Fitting a minibinder to 2-deoxy-D-gluconate 3-dehydrogenase

Nonpolar side chains need shelter from water, while an exposed stretch of backbone needs hydrogen-bond partners. This site on bacterial 2-deoxy-D-gluconate 3-dehydrogenase presents both problems to a 72-residue minibinder. All structures and binding outcomes here are computer predictions, not measurements.

The target: MNRFSLAGRVAMVTGCNKGLGQGLALALAEAGADIVGVNRSEADDTRSRIEALGRRYTGIAAELGRDAPAAIVEQALNATGQLDILVNNAGTIRRAPAIEFTEATGTP

The starting binder: GLSLEEFLGGEGNAGVAIAPPPNPSPEEREELLEWEKEFNELLIEFMQSDDPEIREDARYMRKEFIEFLKRQ

Here is the predicted structure of the unmutated complex.
């Protein structure tokens, strides 16, 4: 897969401590982006791997749905001066348990 | 379109938003299109992960990303 260079870009990735969010953050950093990670607690492994790629990682400790989104964006802009991409992974919705729901939830 | 704050604040708003400069130049617009293509291809790659949780999350995120692009 060919990737467009992201040198000079900043991407915010929420929920990037593991799983898909981590994979996306690493891929964006490999393409040249600096990363702002938004997690409830420190994403030590993700930070270490991004910094090993030579990219900057800025951690913001926050919980979406509880902390004000404007404050999170302001904190990121204060740290990096720009945000070009937002990957909101922390808001992933899973299908409701089968015992009480029959409606479509967008699950394939 | 949604602002970054609105996109980030919605419950269950998994997905991707791109914050282009206001009034992007033709070059910036072309970069955005390449961006969208490359990111879509990256999500398809994760949809083939050996980890079933990553596959499911990637499928859901790609669905949301495509819906976001339709609203541009």
């Amino acid at each position: 897969m060919n990737r467009f260079s992201l040198a000079g870009r900043v991407a915010m990735v929420t929920g990037c401590n593991k799983g898909l969010g981590q994979g996306l953050a690493l891929a964006l950093a490999e393409a040249g982006a600096d990363i702002v990670g938004v997690n409830r607690s420190e994403a030590d492994d993700t930070r270490s791997r991004i910094e090993a790629l030579g990219r900057r990682y800025t951690g913001i400790a926050a919980e979406l749905g509880r902390d004000a989104p404007a404050a999170i964006v302001e904190q990121a802009l204060n740290a990096t001066g720009q945000l070009d991409i937002l990957v909101n992974n922390a808001g992933t919705i899973r299908r409701a348990p089968a015992i009480e729901f029959t409606e479509a939830t967008g699950t394939p | 379109g949604l602002s970054l704050e609105e996109f980030l604040g919605g419950e269950g708003n998994a997905g991707v938003a791109i914050a282009p400069p206001p009034n992007p130049s033709p070059e910036e617009r072309e970069e955005l299109l390449e961006w969208e293509k490359e990111f879509n291809e990256l999500l398809i790659e994760f949809m083939q992960s050996d980890d079933p949780e990553i596959r499911e999350d990637a499928r859901y995120m790609r669905k949301e990303f495509i819906e976001f692009l339709k609203r541009q």

The binder's first helix lies against target P69, V73 and L86. A loop and short strand hydrogen-bond to the backbone of target D84, L86 and N88, and the second and third helices cover target L20 and L24. Substitutions are always in the binder, and each design is built on and compared with the working design, the best so far.

The first design combines F46K and K63A, and predicted binding is weaker. In the second helix, F46 covers target L20, G23 and L24, whereas lysine reaches only L20. Position 63 has no lasting contact either way, so lost nonpolar coverage is the likelier cause.

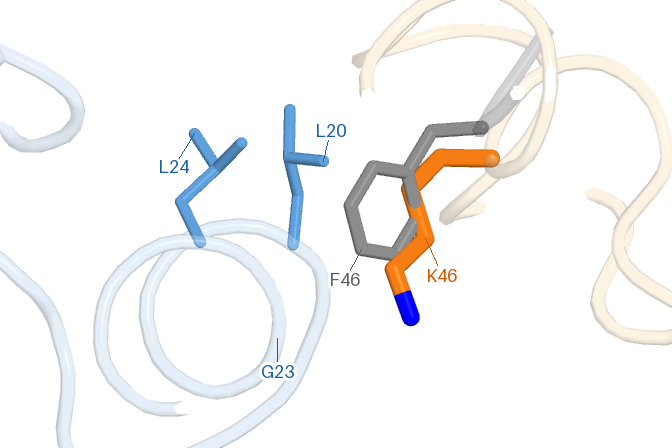
F46K beside target L20, G23 and L24, with the old side chain gray, the new one orange and target residues blue. Each close-up shows one of several predicted models, with close polar atoms joined by dashes; only those that persist from model to model count as bonds in the text.

With L4Y and A58F, predicted binding is far weaker. Originally, L4 in the first helix meets target L86, and A58 in the third meets target L20. With two larger rings, the binder cannot be placed reliably. Crowding at either spot is plausible.

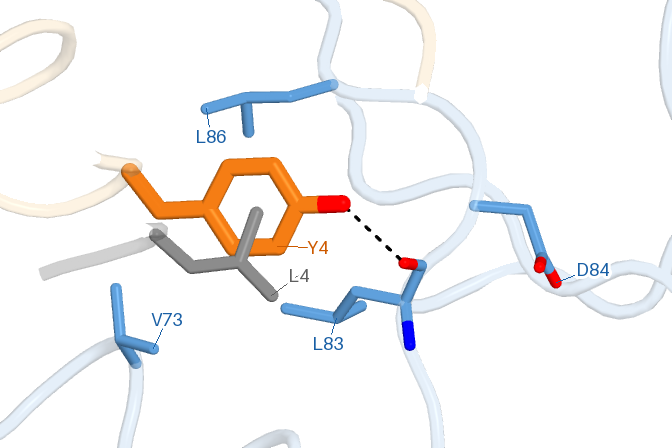
L4Y with target V73, L83, D84 and L86.

L8E, A14P, L42I and R59E together weaken predicted binding. L8 nestles among target L64, P69, I72 and L86, but glutamate keeps only P69. Proline loosens the loop's contact with target G91 and T92, isoleucine loses target L24, and the binder shifts. A charge in a greasy pocket is a reasonable suspect, though it is not tested alone.

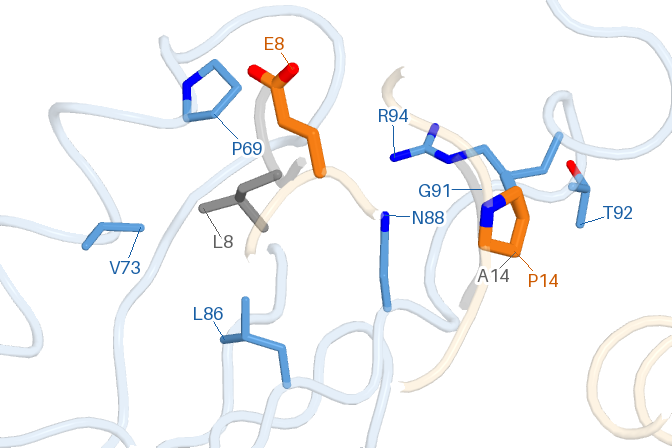
L8E and A14P near target P69, L86, G91 and T92.

Next come E38K, E41R, M61I and K63R, giving weaker predicted binding. From the third helix, M61 reaches target L20, L24, V87 and N89, while the shorter, branched isoleucine touches just L20. Position 38 also lets go of target F4. Either loss could matter.

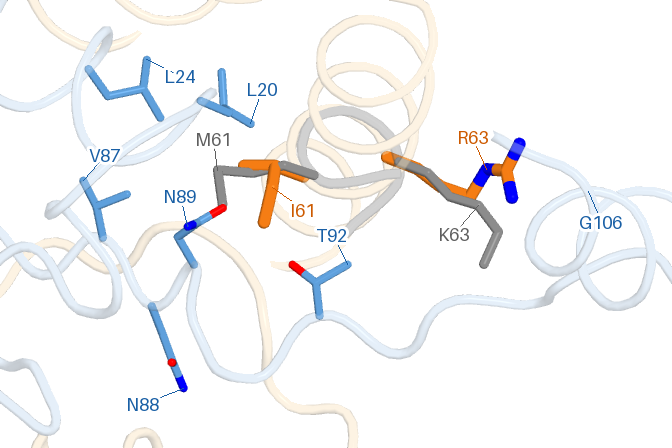
M61I and K63R with target L20, L24, V87 and N89.

A17M with E53D leaves predicted binding about the same, and neither is kept. Strand position 17 still bonds to target L86 through its backbone, which both side chains allow. Position 53 makes no persistent contact.

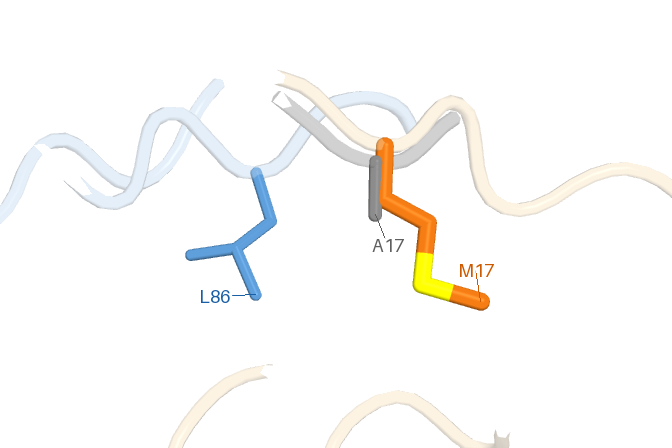
A17M next to target L86.

Pairing I54F with Y60F makes predicted binding weaker. Both third-helix positions keep their partners, target G19 and L20 for 54 and target T92 for 60. However, binder L42 and L43 lose target L24, and binder A58 loses target L20, suggesting that the substitutions disturb neighboring packing.

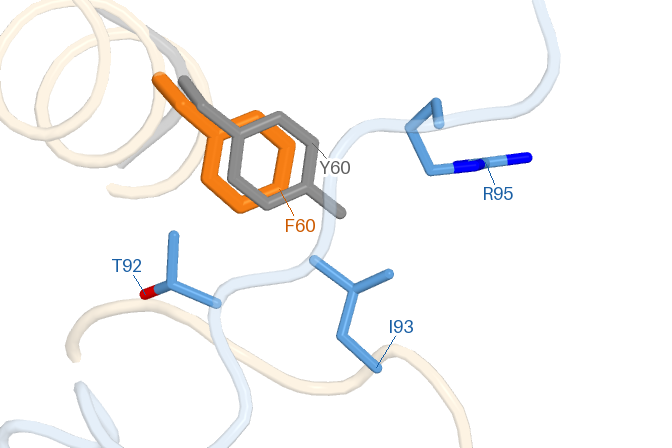
Y60F alongside target T92, I93 and R95.

W35M and F39M, both in the second helix, give stronger predicted binding. W35 touches target F4, L6 and I85, of which methionine retains L6. Position 39 trades target L24 for a light brush against L28 and I85. These sparser contacts do not explain the gain, though flexible chains may settle more easily than rings. This becomes the working design.

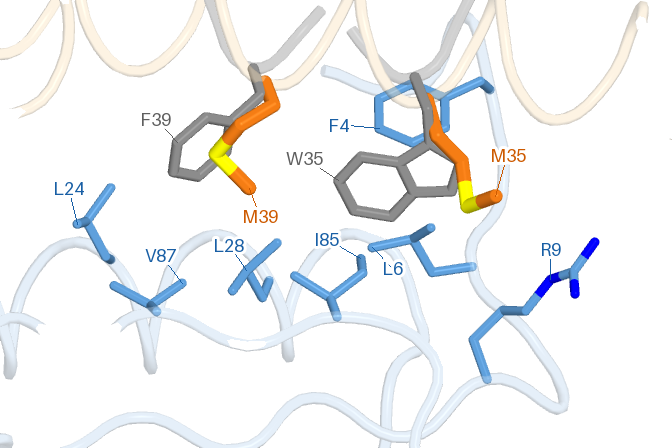
W35M and F39M among target F4, L6, L24, L28 and I85.

For E5M, G15Q, M35W and E38V, predicted binding is weaker. The restored tryptophan regains target F4, but valine at 38 loses it. Position 5 gives up target V73, and binder L8 leaves target L64. With losses so scattered, tryptophan cannot take the blame alone.

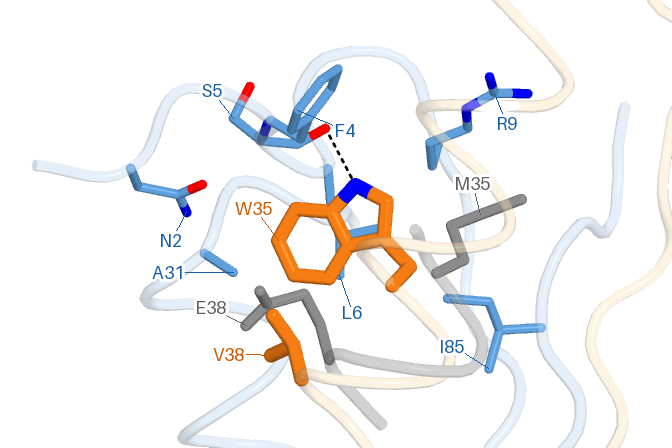
M35W and E38V near target F4, L6 and I85.

A design carrying L4W, L8M, A17R and D57F is predicted to bind more weakly. Tryptophan adds target V73, and methionine trades target L64 and L86 for M12. Phenylalanine only grazes target L20, where aspartate rested, and binder M61 loses target L24 and V87. Gains around the first helix may not repay these losses.

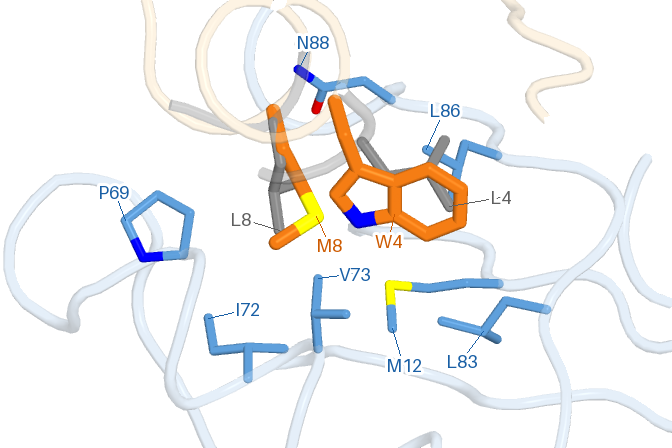
L8M and L4W with target M12, P69, V73 and L86.

When L8M comes with M61Q, predicted binding is essentially unchanged, and the working design stays. Methionine still occupies the pocket around target L64, P69 and L86. Glutamine keeps target L20 and hydrogen-bonds to the backbone of target N88, perhaps offsetting the packing it loses.

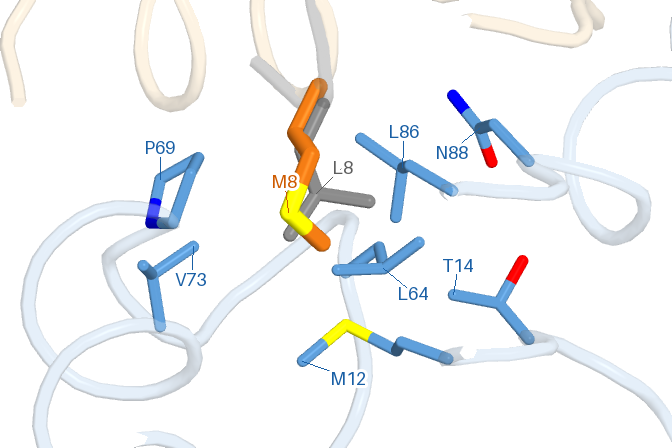
L8M among target M12, L64, P69 and L86.

F7M, E38D, L42F and F46L make predicted binding much weaker. Positions 7 and 38 keep their partners. The ring at 42 gains target F4 and L28 but leaves L24, while leucine at 46 loses target L20 and G23. As with F46K, uncovering this patch may be costly, although the extra bulk at 42 could contribute.

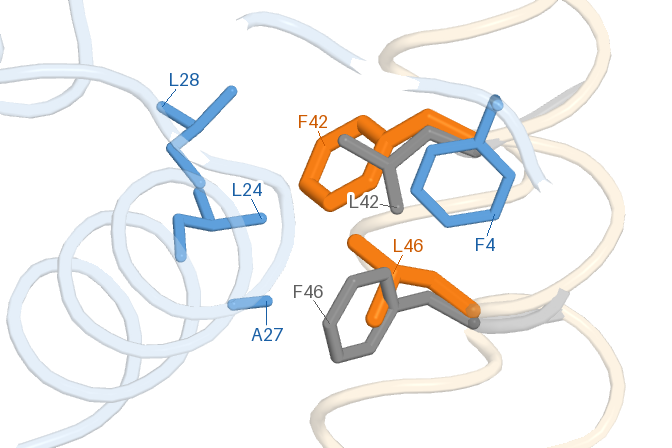
L42F and F46L by target F4, L24, A27 and L28, with the old binder overlaid on the new pose.

With L4F, G15T, A17L and E34R, predicted binding is stronger, and all four enter the working design. Phenylalanine adds target V73 to the L83 and L86 that leucine now touches, plausibly suiting this nonpolar patch. Positions 15 and 17 keep their backbone bonds, and 34 has no regular partner. The binder also shifts, so the credit remains uncertain.

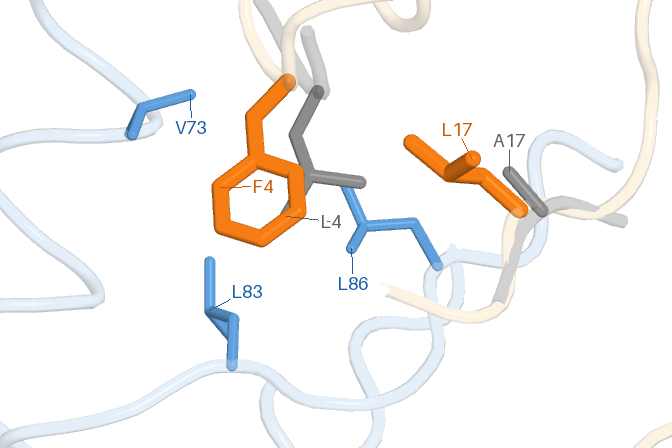
L4F and A17L beside target V73, L83 and L86.

F4Y and I54Y weaken predicted binding sharply. Binder F4 sits against target V73, L83 and L86, and binder I54 against target G19 and L20, but the tyrosines yield no dependable arrangement. Burying a hydroxyl at 4 may be unfavorable, yet both designs with that tyrosine also add a ring near target L20.

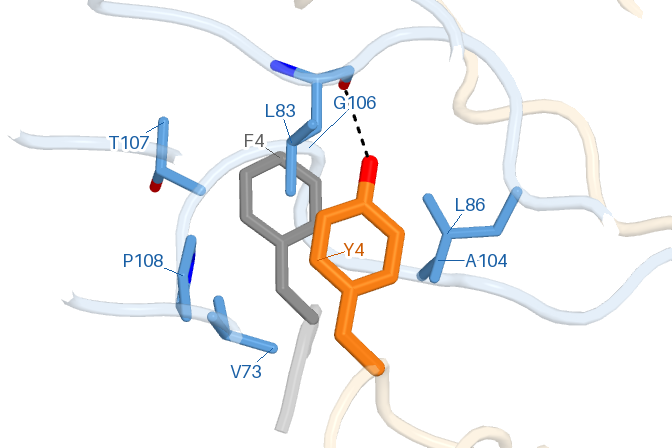
F4Y with target V73, L83 and L86.

F7V plus E31R strengthens predicted binding, and both are carried forward. In the first helix, valine keeps target L86 and gains a backbone hydrogen bond with target N88, while binder F4 moves from target V73 toward D84 and I85. Arginine replaces a salt bridge to target R9 with a like-charge pairing. That looks unfavorable, so the smaller residue at 7 is the likelier, though unproven, explanation.

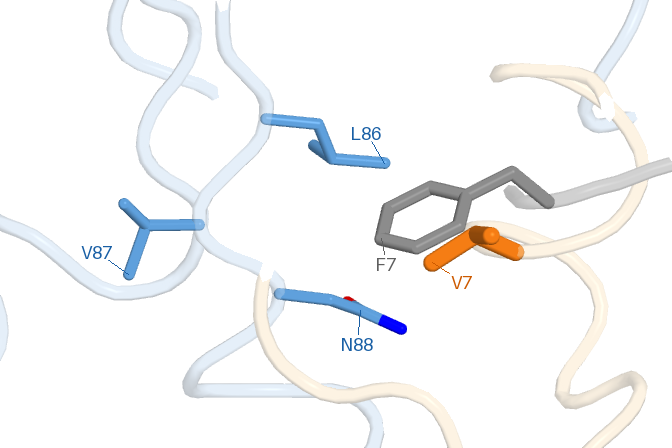
F7V against target L86, V87 and N88.

Combining F4P, E11G, A14P and A58S leaves predicted binding far weaker. Binder F4 lies along target L83 through L86, whereas proline merely skims target V73 and L86. The binder shifts, and its L8 loses target M12 and I72. Serine keeps target L20. Proline at 4 may both remove packing and alter the helix start.

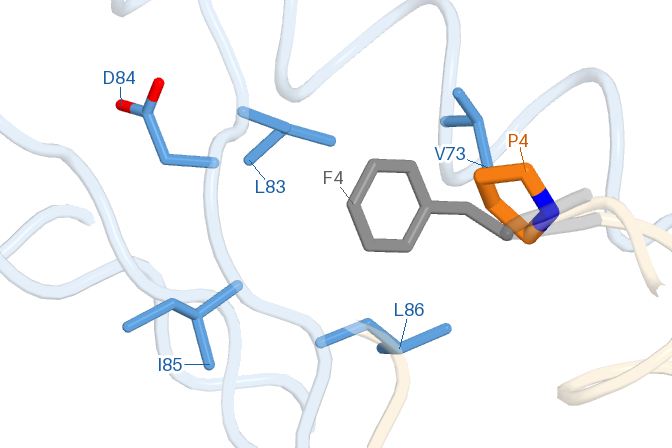
F4P near target V73 and L83 through L86.

E11P and L42I make no appreciable difference to predicted binding and are not kept. The loop proline lightly touches target T92 and I93. Isoleucine holds target A27 while releasing M1 and L24, suggesting some tolerance at 42.

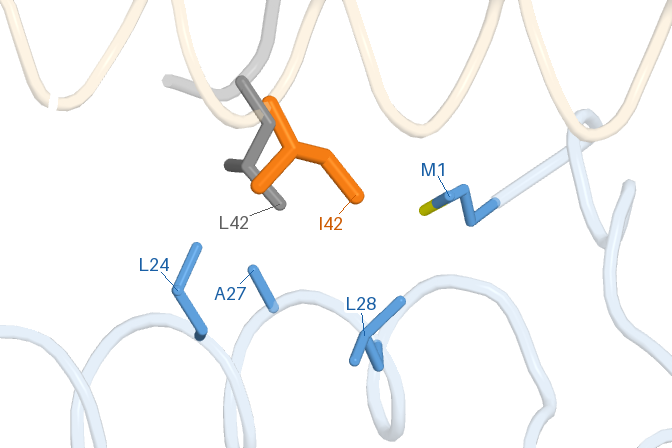
L42I with target M1, L24, A27 and L28.

The best design overall carries L4F, F7V, G15T, A17L, E31R, E34R, W35M and F39M, and its predicted binding is far stronger than the starting binder's, with a confidently modelled interface.

Its sequence: GLSFEEVLGGEGNATVLIAPPPNPSPEERERLLRMEKEMNELLIEFMQSDDPEIREDARYMRKEFIEFLKRQ

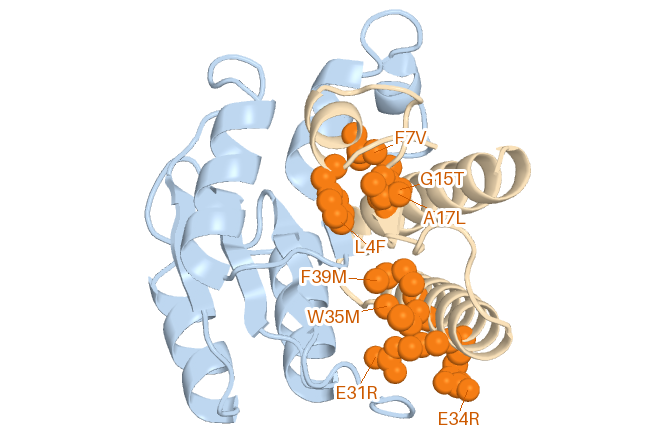
The final complex, with the target pale blue, the binder pale orange and side chains that differ from the start as orange spheres.

The predictions favor nonpolar packing on both sides of a backbone-paired strand. In the first helix, that means phenylalanine at 4 along target L83 to L86, a compact valine at 7, and leucine or possibly methionine at 8, near target L64 and P69. Binder positions 15, 17 and 19 supply backbone bonds to target N88, L86 and D84, with room for different side chains at 17.

In the other helices, they favor flexible methionines at 35 and 39, an aliphatic residue at 42, phenylalanine at 46 over target L20, G23 and L24, isoleucine at 54, and a long methionine or glutamine at 61. Because substitutions come in groups, the cautions are inferences: avoid charge at 8 or 46, tyrosine or proline at 4, and bulky rings at 54 or 58 beside target L20.